# Fitting a nanobody to a TY-Chap domain

How does a binder grip a surface that mixes exposed aromatic rings, acidic side chains and strand backbone? Rings favor nonpolar cover, carboxylates are costly to bury without a partner, and backbone hydrogen bonds demand precise geometry. This site, on a TY-Chap N-terminal domain-containing protein from an Acidobacteriota bacterium, poses all three problems to a 112-residue nanobody.

Target sequence: MKLSDAGGEIYAGLLDLMSEGGPGNFMVVSAGDIYVQFAGNPGNTHIHCESISNEYLPRKSKMSKKDIETLKSFGFVLGGDQIENFSRSYDIPTEDQARELADLTVRILKEVYGVAAAADVQIELSLE

Starting nanobody: EVQLVESGGGLVQAGGSLRLSCVASGIISKGSPMAWYRQPPGNERDWVATIMVNYGQYADSVKGRFTVSRDNAKNTLYLQMNSLEPEDTATYYCWDILAKIWGQGTLVTVSS

This is the structural model for those sequences.
């Protein structure tokens, strides 16, 4: 589906991470080599989120220093001196907060990683 | 093309330990989520563990006994299995979520 149309599906997936499946729940939103990914479990409104770091990106997709500052302004952190992803935990007990995270995910892909609004994205949901 | 190759399976006594490896051609180095599943003889494939880059998840039946890890320099996913029980007997598979690729599996047999 196109990135510009993905917000609703991402939102639905976030709700499923918190209400369905089991302790192995995850969702990956990807465009080619770029991703934002989530882990959750039923009955818990806390969501772990990871956004791909430059260590894992091909040269053509690497974030600029400005892009990284934008990602950090959303509250993401990179672990110490180890090769890690950018991560943040969210608490999304309301539908509005879950929708805001879904919309932010689209913004991150577009504004941080430069994914075009018409580009195809894949949403992989696993409920375990 | 992405390939996953599991190894490290074998016969082990109950209470013993094994370390499974899953070597991937290039994809593990991208930090995509990877998982371990197992299929006991005559049964369906069951989820065991998932690892992202910064986060791991475990089935209740293995929590505290199994640890998933990755070594990005070696493009390798590991499953450390301790305190093995006969009920852990299964073929163990690794799974790459983004590539949608299963490995070939490695057989683990735990004898009492």
């Amino acid at each position: 589906m196109k990135l510009s149309d993905a917000g609703g599906e991402i939102y639905a997936g976030l709700l499923d991470l918190m209400s369905e499946g089991g302790p192995g729940n995850f969702m990956v939103v990807s465009a080619g080599d770029i991703y934002v990914q989530f882990a959750g479990n039923p009955g818990n409104t806390h969501i772990h989120c990871e956004s791909i770091s430059n260590e894992y990106l091909p040269r053509k997709s690497k974030m600029s220093k400005k892009d990284i500052e934008t990602l950090k302004s959303f509250g993401f952190v990179l672990g110490g001196d180890q090769i890690e992803n950018f991560s943040r935990s969210y608490d999304i007990p309301t539908e509005d907060q879950a929708r805001e995270l879904a919309d932010l995910t689209v913004r991150i892909l577009k504004e941080v990683y430069g994914v075009a609004a018409a580009a195809d994205v894949q949403i992989e949901l696993s409920l375990e | 093309e992405v390939q996953l190759v599991e190894s490290g399976g074998g016969l082990v006594q109950a209470g013993g330990s094994l370390r499974l490896s899953c070597v991937a051609s290039g994809i593990i180095s991208k930090g995509s989520p990877m998982a371990w599943y197992r299929q006991p003889p005559g049964n369906e494939r069951d989820w065991v563990a998932t690892i992202m880059v910064n986060y791991g998840q475990y089935a209740d039946s293995v929590k505290g006994r199994f640890t998933v890890s990755r070594d990005n320099a070696k493009n390798t996913l590991y499953l450390q299995m301790n305190s093995l029980e006969p009920e852990d007997t299964a073929t163990y598979y690794c799974w790459d979520i983004l590539a949608k690729i299963w490995g070939q599996g490695t057989l683990v047999t735990v004898s009492s």

Every binding verdict here is a prediction from a modeled interface: neither structures nor outcomes are measured. Numbering runs sequentially along each chain, without an antibody scheme.

At the start, the binder's CDR1 loop meets target Asp33 and Tyr35, CDR2 spreads across target Phe26 and Glu50, and CDR3 reaches target Val28 and Glu124. A script chooses the substitutions, and each trial applies them to the incumbent, the best design so far.

Trial 1. Asparagine in place of Lys30 in CDR1, and glutamine in place of Tyr55 in CDR2: the predicted effect on binding is neutral. Asn30 keeps the backbone hydrogen bond to target Tyr35 but gives up the salt bridge to Asp33. Gln55 still touches target His48 while losing Ala39 and a backbone bond to Glu50. These lost contacts appear dispensable here, and the starting design remains the incumbent.

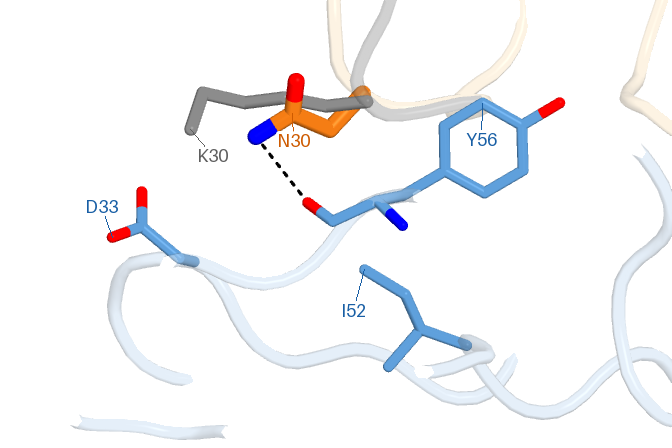
Asparagine in place of binder Lys30 near target Asp33, Ile52 and Tyr56, with the old side chain gray, the new one orange and target residues blue. In every panel, a dashed line is a polar contact in that particular model; a bond that most other predictions lack is treated as absent in the text.

Trial 2. With alanine in place of Ser32 in CDR1 and arginine in place of Tyr55, predicted binding stays put. Serine and alanine both merely graze target Tyr35. Arg55, like glutamine before it, keeps only the contact with target His48, suggesting that this position does not need a ring. Neither substitution is kept.

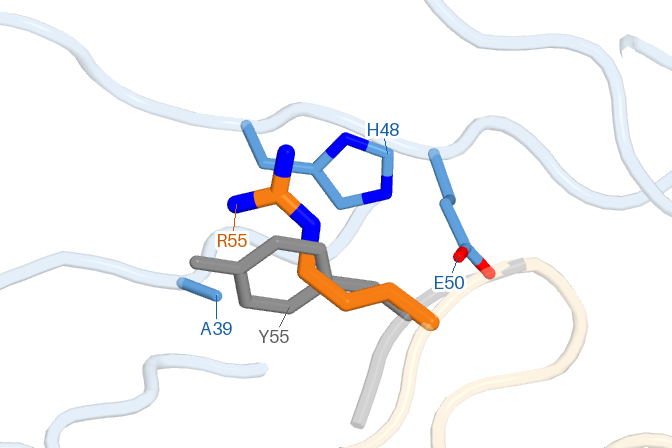
Arginine in place of binder Tyr55, beside target Ala39, His48 and Glu50.

Trial 3. Methionine in place of Lys30 and lysine in place of Met52 produce far looser predicted binding than the incumbent's. In CDR2, Met52 ordinarily nestles among target Phe26, Gln37, Phe38, Ala39 and Glu50. The variant cannot be placed reliably on the target, so there are no new contacts to read. Burying a charge at position 52 is a plausible cause, though the trial does not isolate it. The pair is dropped.

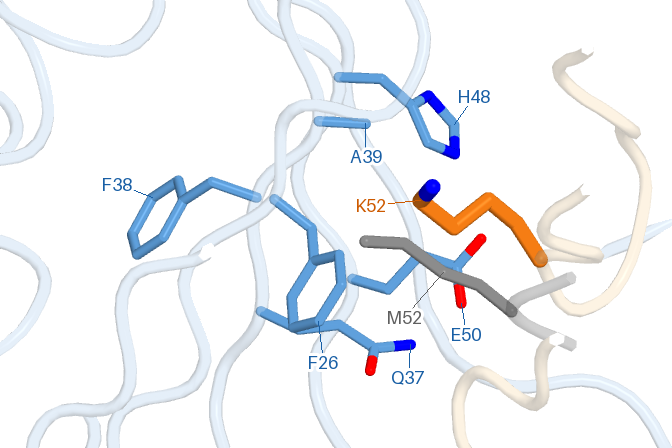
Lysine in place of binder Met52, among target Phe26, Gln37, Phe38, Ala39 and Glu50.

Trial 4. Arginine in place of Lys30, with threonine in place of Ser32, is predicted to stabilize the complex. Arg30 retains the backbone bond to target Tyr35 and trades the Asp33 salt bridge for contact with Tyr56. Thr32, a methyl group larger than serine, now rests against target Tyr35. Better cover for these two rings may explain the gain, and both substitutions enter the incumbent.

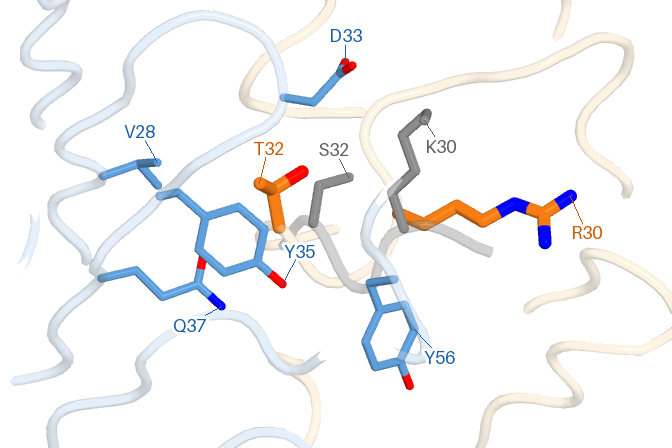
Arginine and threonine in place of binder Lys30 and Ser32, near target Asp33, Tyr35 and Tyr56.

Trial 5. Methionine in place of Thr50 and leucine in place of Met52, both in CDR2: the computed effect on binding is neutral. Met50 keeps target Phe26 and adds Gly24, while Leu52 holds Gln37 and Glu50 but releases Phe26, Phe38 and Ala39. One substitution might offset the other, or both might matter little. The incumbent stands.

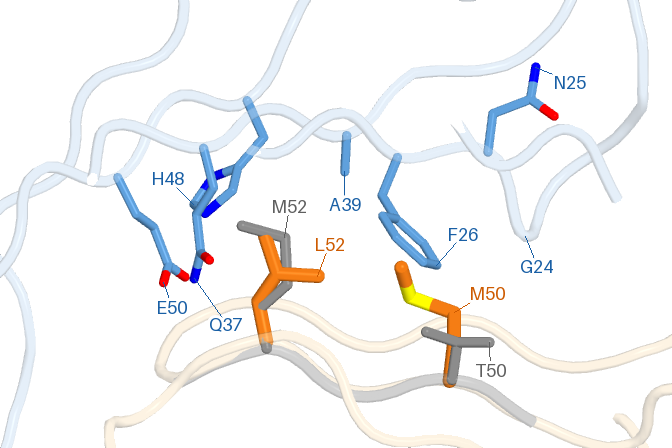
Methionine and leucine in place of binder Thr50 and Met52, near target Gly24, Phe26, Gln37 and Glu50.

Trial 6. With leucine in place of Met52 alone, predicted binding holds level. Leucine touches target Gln37, Ala39 and Glu50 without matching methionine's reach to Phe26 and Phe38. A similarly sized nonpolar side chain apparently serves here without help from position 50. The incumbent retains Met52.

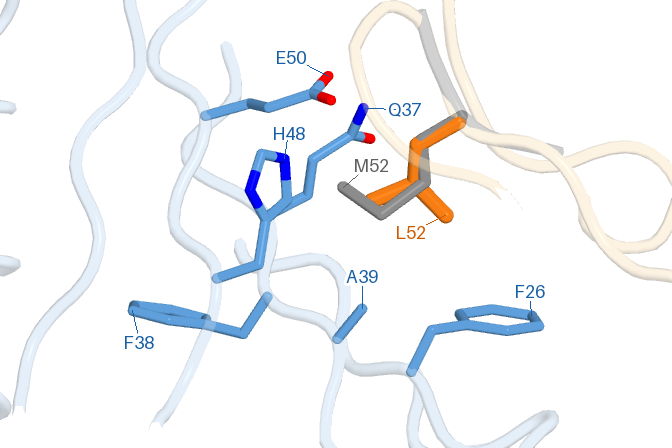
Leucine in place of binder Met52, among target Phe26, Gln37, Phe38, Ala39 and Glu50.

Trial 7. Compared with the incumbent, glycine in place of Thr32 and phenylalanine in place of Tyr55 produce looser modeled binding. Gly32 forms a backbone hydrogen bond to target Tyr35 but has no side chain to lay against it. Phe55 preserves the contacts with target Ala39 and His48 and makes a backbone bond to Glu50. Lost packing or added flexibility at position 32 seems the likelier cause, and neither substitution survives.

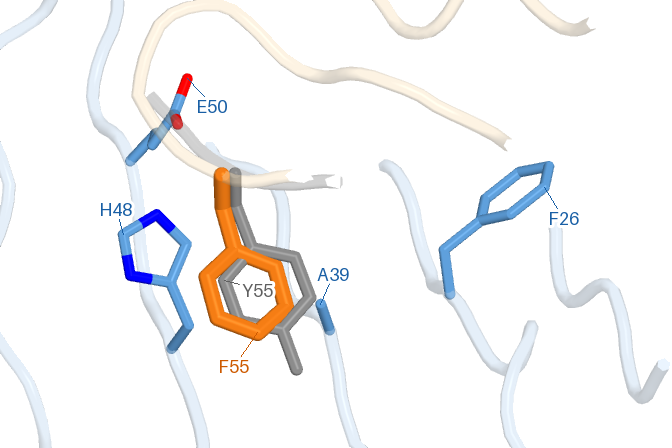
Phenylalanine in place of binder Tyr55, beside target Phe26, Ala39, His48 and Glu50.

Trial 8. Histidine in place of Val53 and tryptophan in place of Gln57, both in CDR2, are predicted to destabilize the complex greatly. His53 finds hydrogen bonds to target Tyr56 and the backbone of Ile83 and Glu84. Trp57 spreads beyond glutamine's contact with target Pro23 onto Gly24, Phe26 and Ala39. However, binder positions 53 and 54 both lose their backbone bonds to target Glu50, and binder Met52 leaves target Phe26. The added bulk may unseat the loop, and the pair is discarded.

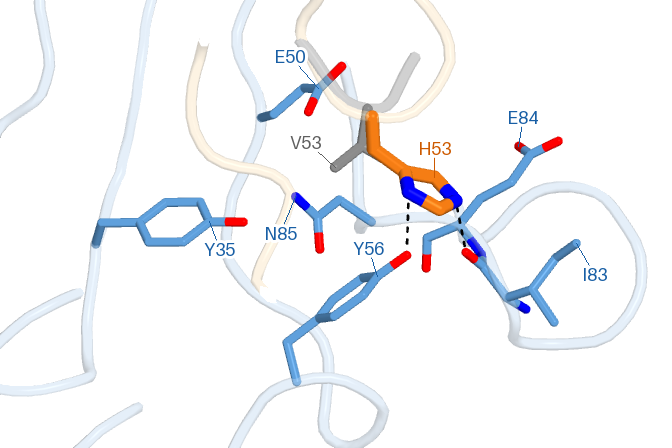
Histidine in place of binder Val53, near target Glu50, Tyr56, Ile83 and Glu84.

Trial 9. Phenylalanine in place of Ile97 in CDR3: the predicted effect on binding is favorable. In the incumbent, isoleucine only brushes target Glu124, whereas the new ring lies against Phe26. Binder Gln57 also regains hydrogen bonds to the target backbone at Pro23 and Asn25. This lone substitution earns the credit, probably by covering aromatic surface, and is carried forward.

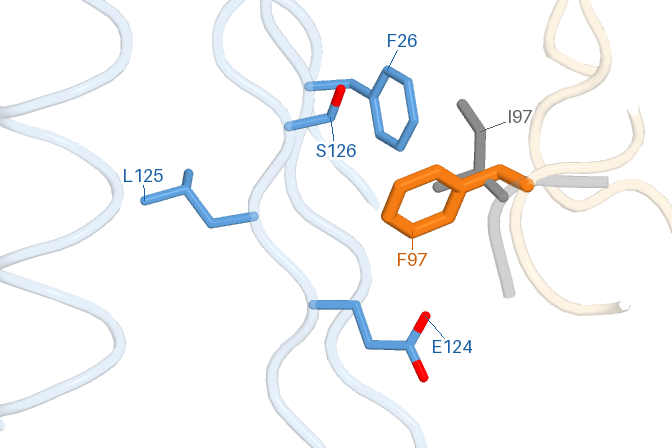
Phenylalanine in place of binder Ile97, near target Phe26, Glu124 and Ser126.

Trial 10. With isoleucine in place of Tyr55 and arginine in place of Leu98 in CDR3, predicted binding goes up. Ile55 keeps only target His48, letting go of Ala39 and Glu50. Arg98 exchanges leucine's contact with target Glu124 for a hydrogen bond to Ser30, and binder Arg30 gains contact with target Pro58. Arginine may suit this acidic neighborhood, but the contributions cannot be separated. Both substitutions join the incumbent.

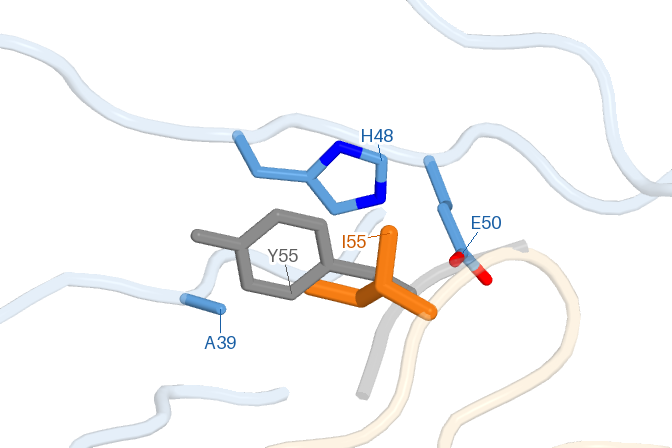
Isoleucine in place of binder Tyr55, beside target Ala39, His48 and Glu50.

Trial 11. Lysine in place of Arg30 and alanine in place of Gly31 produce much looser predicted binding than the incumbent's. By now Arg30 forms a salt bridge with target Asp33, touches Pro58 and bonds to the backbone of Tyr56; lysine does none of these. Ala31 adds a backbone bond to target Tyr35 and presses against Tyr56. Even a methyl group may shift a loop built around glycine, although losing arginine could also matter. The incumbent is unchanged.

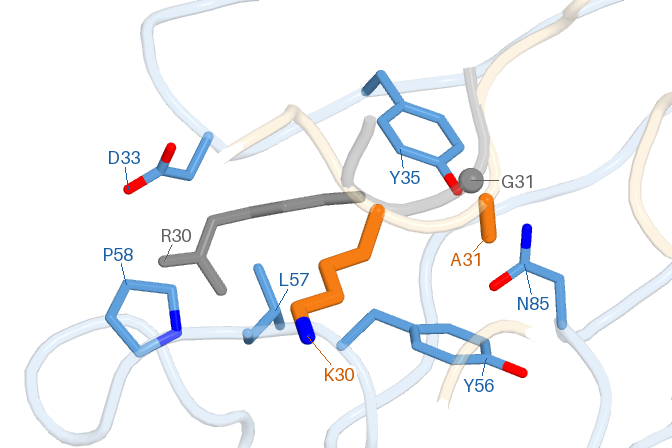
Lysine and alanine in place of binder Arg30 and Gly31, near target Asp33, Tyr35, Tyr56 and Pro58.

Trial 12. Asparagine in place of Gly31, with serine in place of Thr50, sharply destabilizes the modeled complex. Asn31 touches target Tyr56, and its backbone bond moves from target Gln37 to Tyr35. Binder Arg30, though unaltered, loses its salt bridge and its contact with target Pro58, again suggesting a displaced CDR1. Ser50 offers a second explanation, since it scarcely reaches target Phe26, where threonine sits snugly. Neither is adopted.

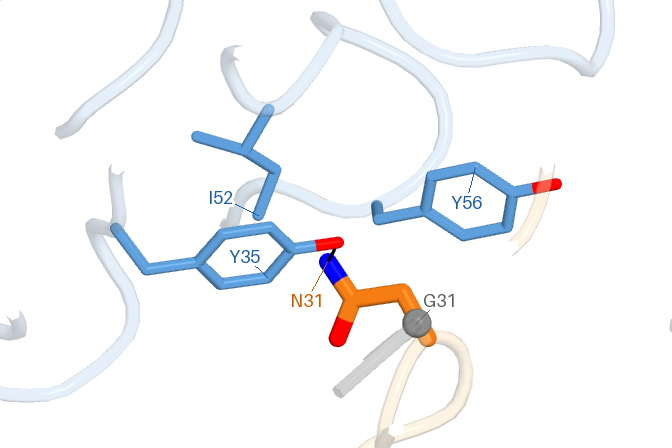
Asparagine in place of binder Gly31, near target Tyr35, Ile52 and Tyr56.

Trial 13. Tyrosine in place of Ile55 and aspartate in place of Gln57: the computed effect on binding is strongly unfavorable. Tyr55 recovers target Ala39 and Glu50, but the shorter Asp57 loses glutamine's hydrogen bonds to the target backbone at Pro23 and Asn25. Because earlier incumbents carry Tyr55, suspicion falls on aspartate, a charge left without an evident partner. The incumbent keeps Ile55 and Gln57.

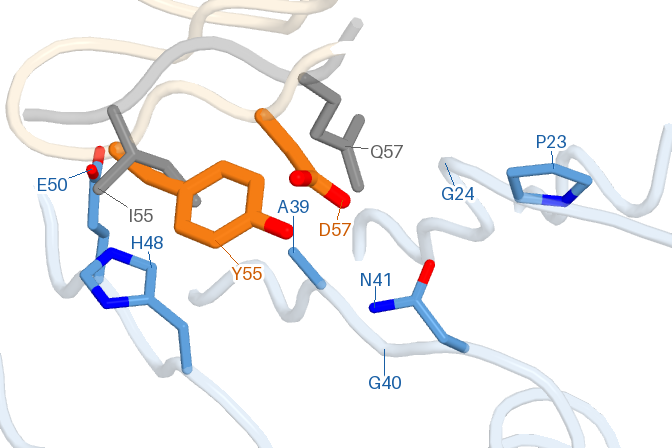
Tyrosine and aspartate in place of binder Ile55 and Gln57, near target Pro23, Gly24, Ala39 and His48.

Trial 14. With asparagine in place of Pro33 in CDR1, expected binding stays about the same. Asn33 keeps target Phe26, loses Val28 and adds a hydrogen bond to Gln37. Meanwhile, the salt bridge to target Asp33 passes from binder Arg30 to Arg98. The gains and losses appear to cancel, and Pro33 stays.

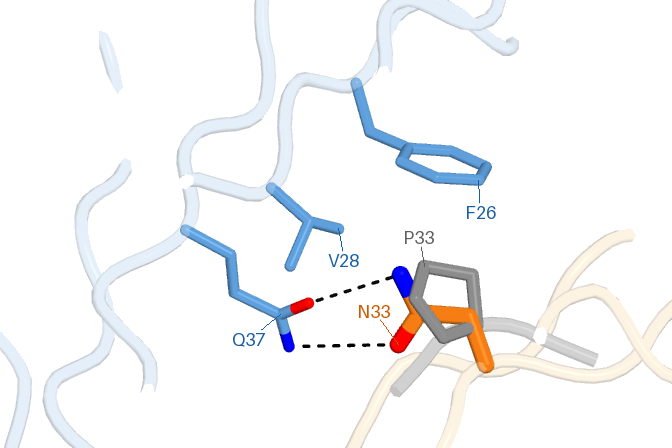
Asparagine in place of binder Pro33, beside target Phe26, Val28 and Gln37.

Trial 15. Set against the incumbent, asparagine in place of Arg30 and threonine in place of Gly31 give far looser computed binding. Thr31 keeps the backbone bond to target Gln37, adds hydrogen bonds to Tyr35 and leans on Tyr35 and Tyr56. Asn30, however, surrenders arginine's whole network and only skims target Tyr56. The new contacts seemingly cannot repay that loss or the possible strain of replacing glycine. Both substitutions are dropped.

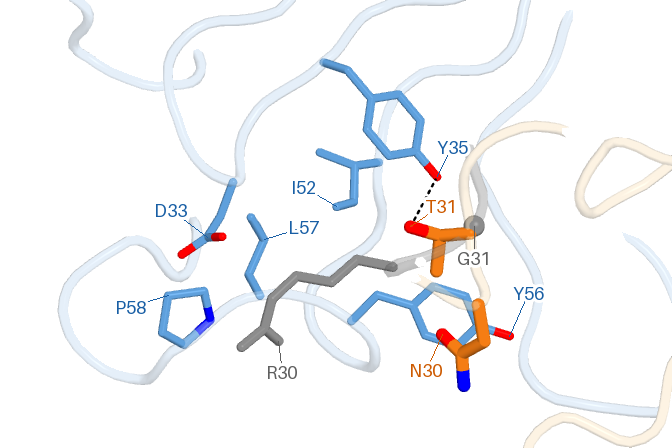
Asparagine and threonine in place of binder Arg30 and Gly31, near target Asp33, Tyr35, Tyr56 and Pro58.

Trial 16. Arginine in place of Val53, with isoleucine in place of Tyr58 in CDR2, is predicted to destabilize the complex. Arg53 retains valine's contacts with target Glu50, Tyr56, Glu84 and Asn85 and adds a bond to the backbone of Ile83. Either residue at binder position 58 hardly meets target Pro23. These local contacts do not explain the decline, although binder Arg30 loses some packing elsewhere. The incumbent stays.

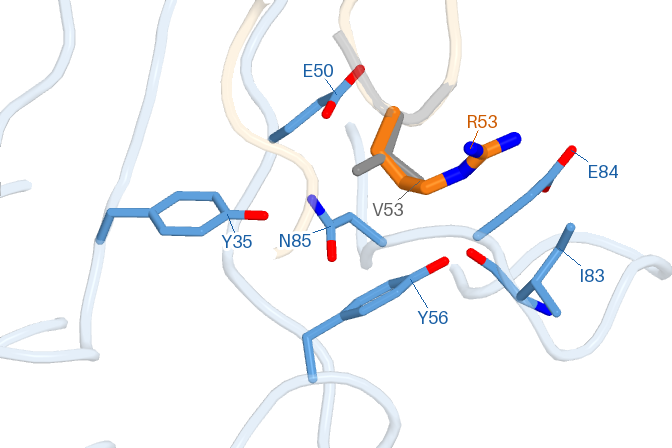
Arginine in place of binder Val53, near target Glu50, Tyr56, Ile83, Glu84 and Asn85.

The best design overall comes from trial 10. It carries Arg30, Thr32, Ile55, Phe97 and Arg98, has a confidently modeled interface, and is predicted to bind far better than the start.

Final nanobody: EVQLVESGGGLVQAGGSLRLSCVASGIISRGTPMAWYRQPPGNERDWVATIMVNIGQYADSVKGRFTVSRDNAKNTLYLQMNSLEPEDTATYYCWDFRAKIWGQGTLVTVSS

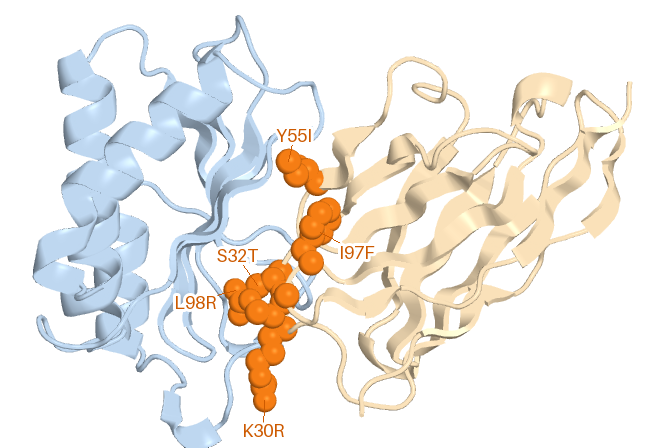
The whole final complex, with the target pale blue, the binder pale orange and side chains that differ from the start as orange spheres.

For this target, the predictions favor a CDR2 with a medium-sized nonpolar residue at 52 and a compact valine at 53, where the backbone of residues 53 and 54 bonds to target Glu50. Neutral Gln57 reaches the target backbone, while position 55 tolerates varied side chains that touch target His48. Framework residues extend the interface, with binder Tyr37 and Trp47 at target Glu128 and binder Asn72 at target Tyr56, though no trial tests them.

Around that core, the predictions favor covering the target's rings. The clearest case is binder Phe97 against target Phe26. The long, cationic Arg30 near target Asp33 and Tyr56, the branched Thr32 on target Tyr35, and the hydrogen-bonding Arg98 at target Ser30 are favored too, but each arrives as half of a pair.

The predictions argue against a side chain at binder position 31, a charge at 52, bulk at 53, and a large aromatic or short acidic residue at 57, with the caution that these also come from paired substitutions. Above all, they favor added contacts that leave the loops seated, since new hydrogen bonds alone often fail to improve predicted binding.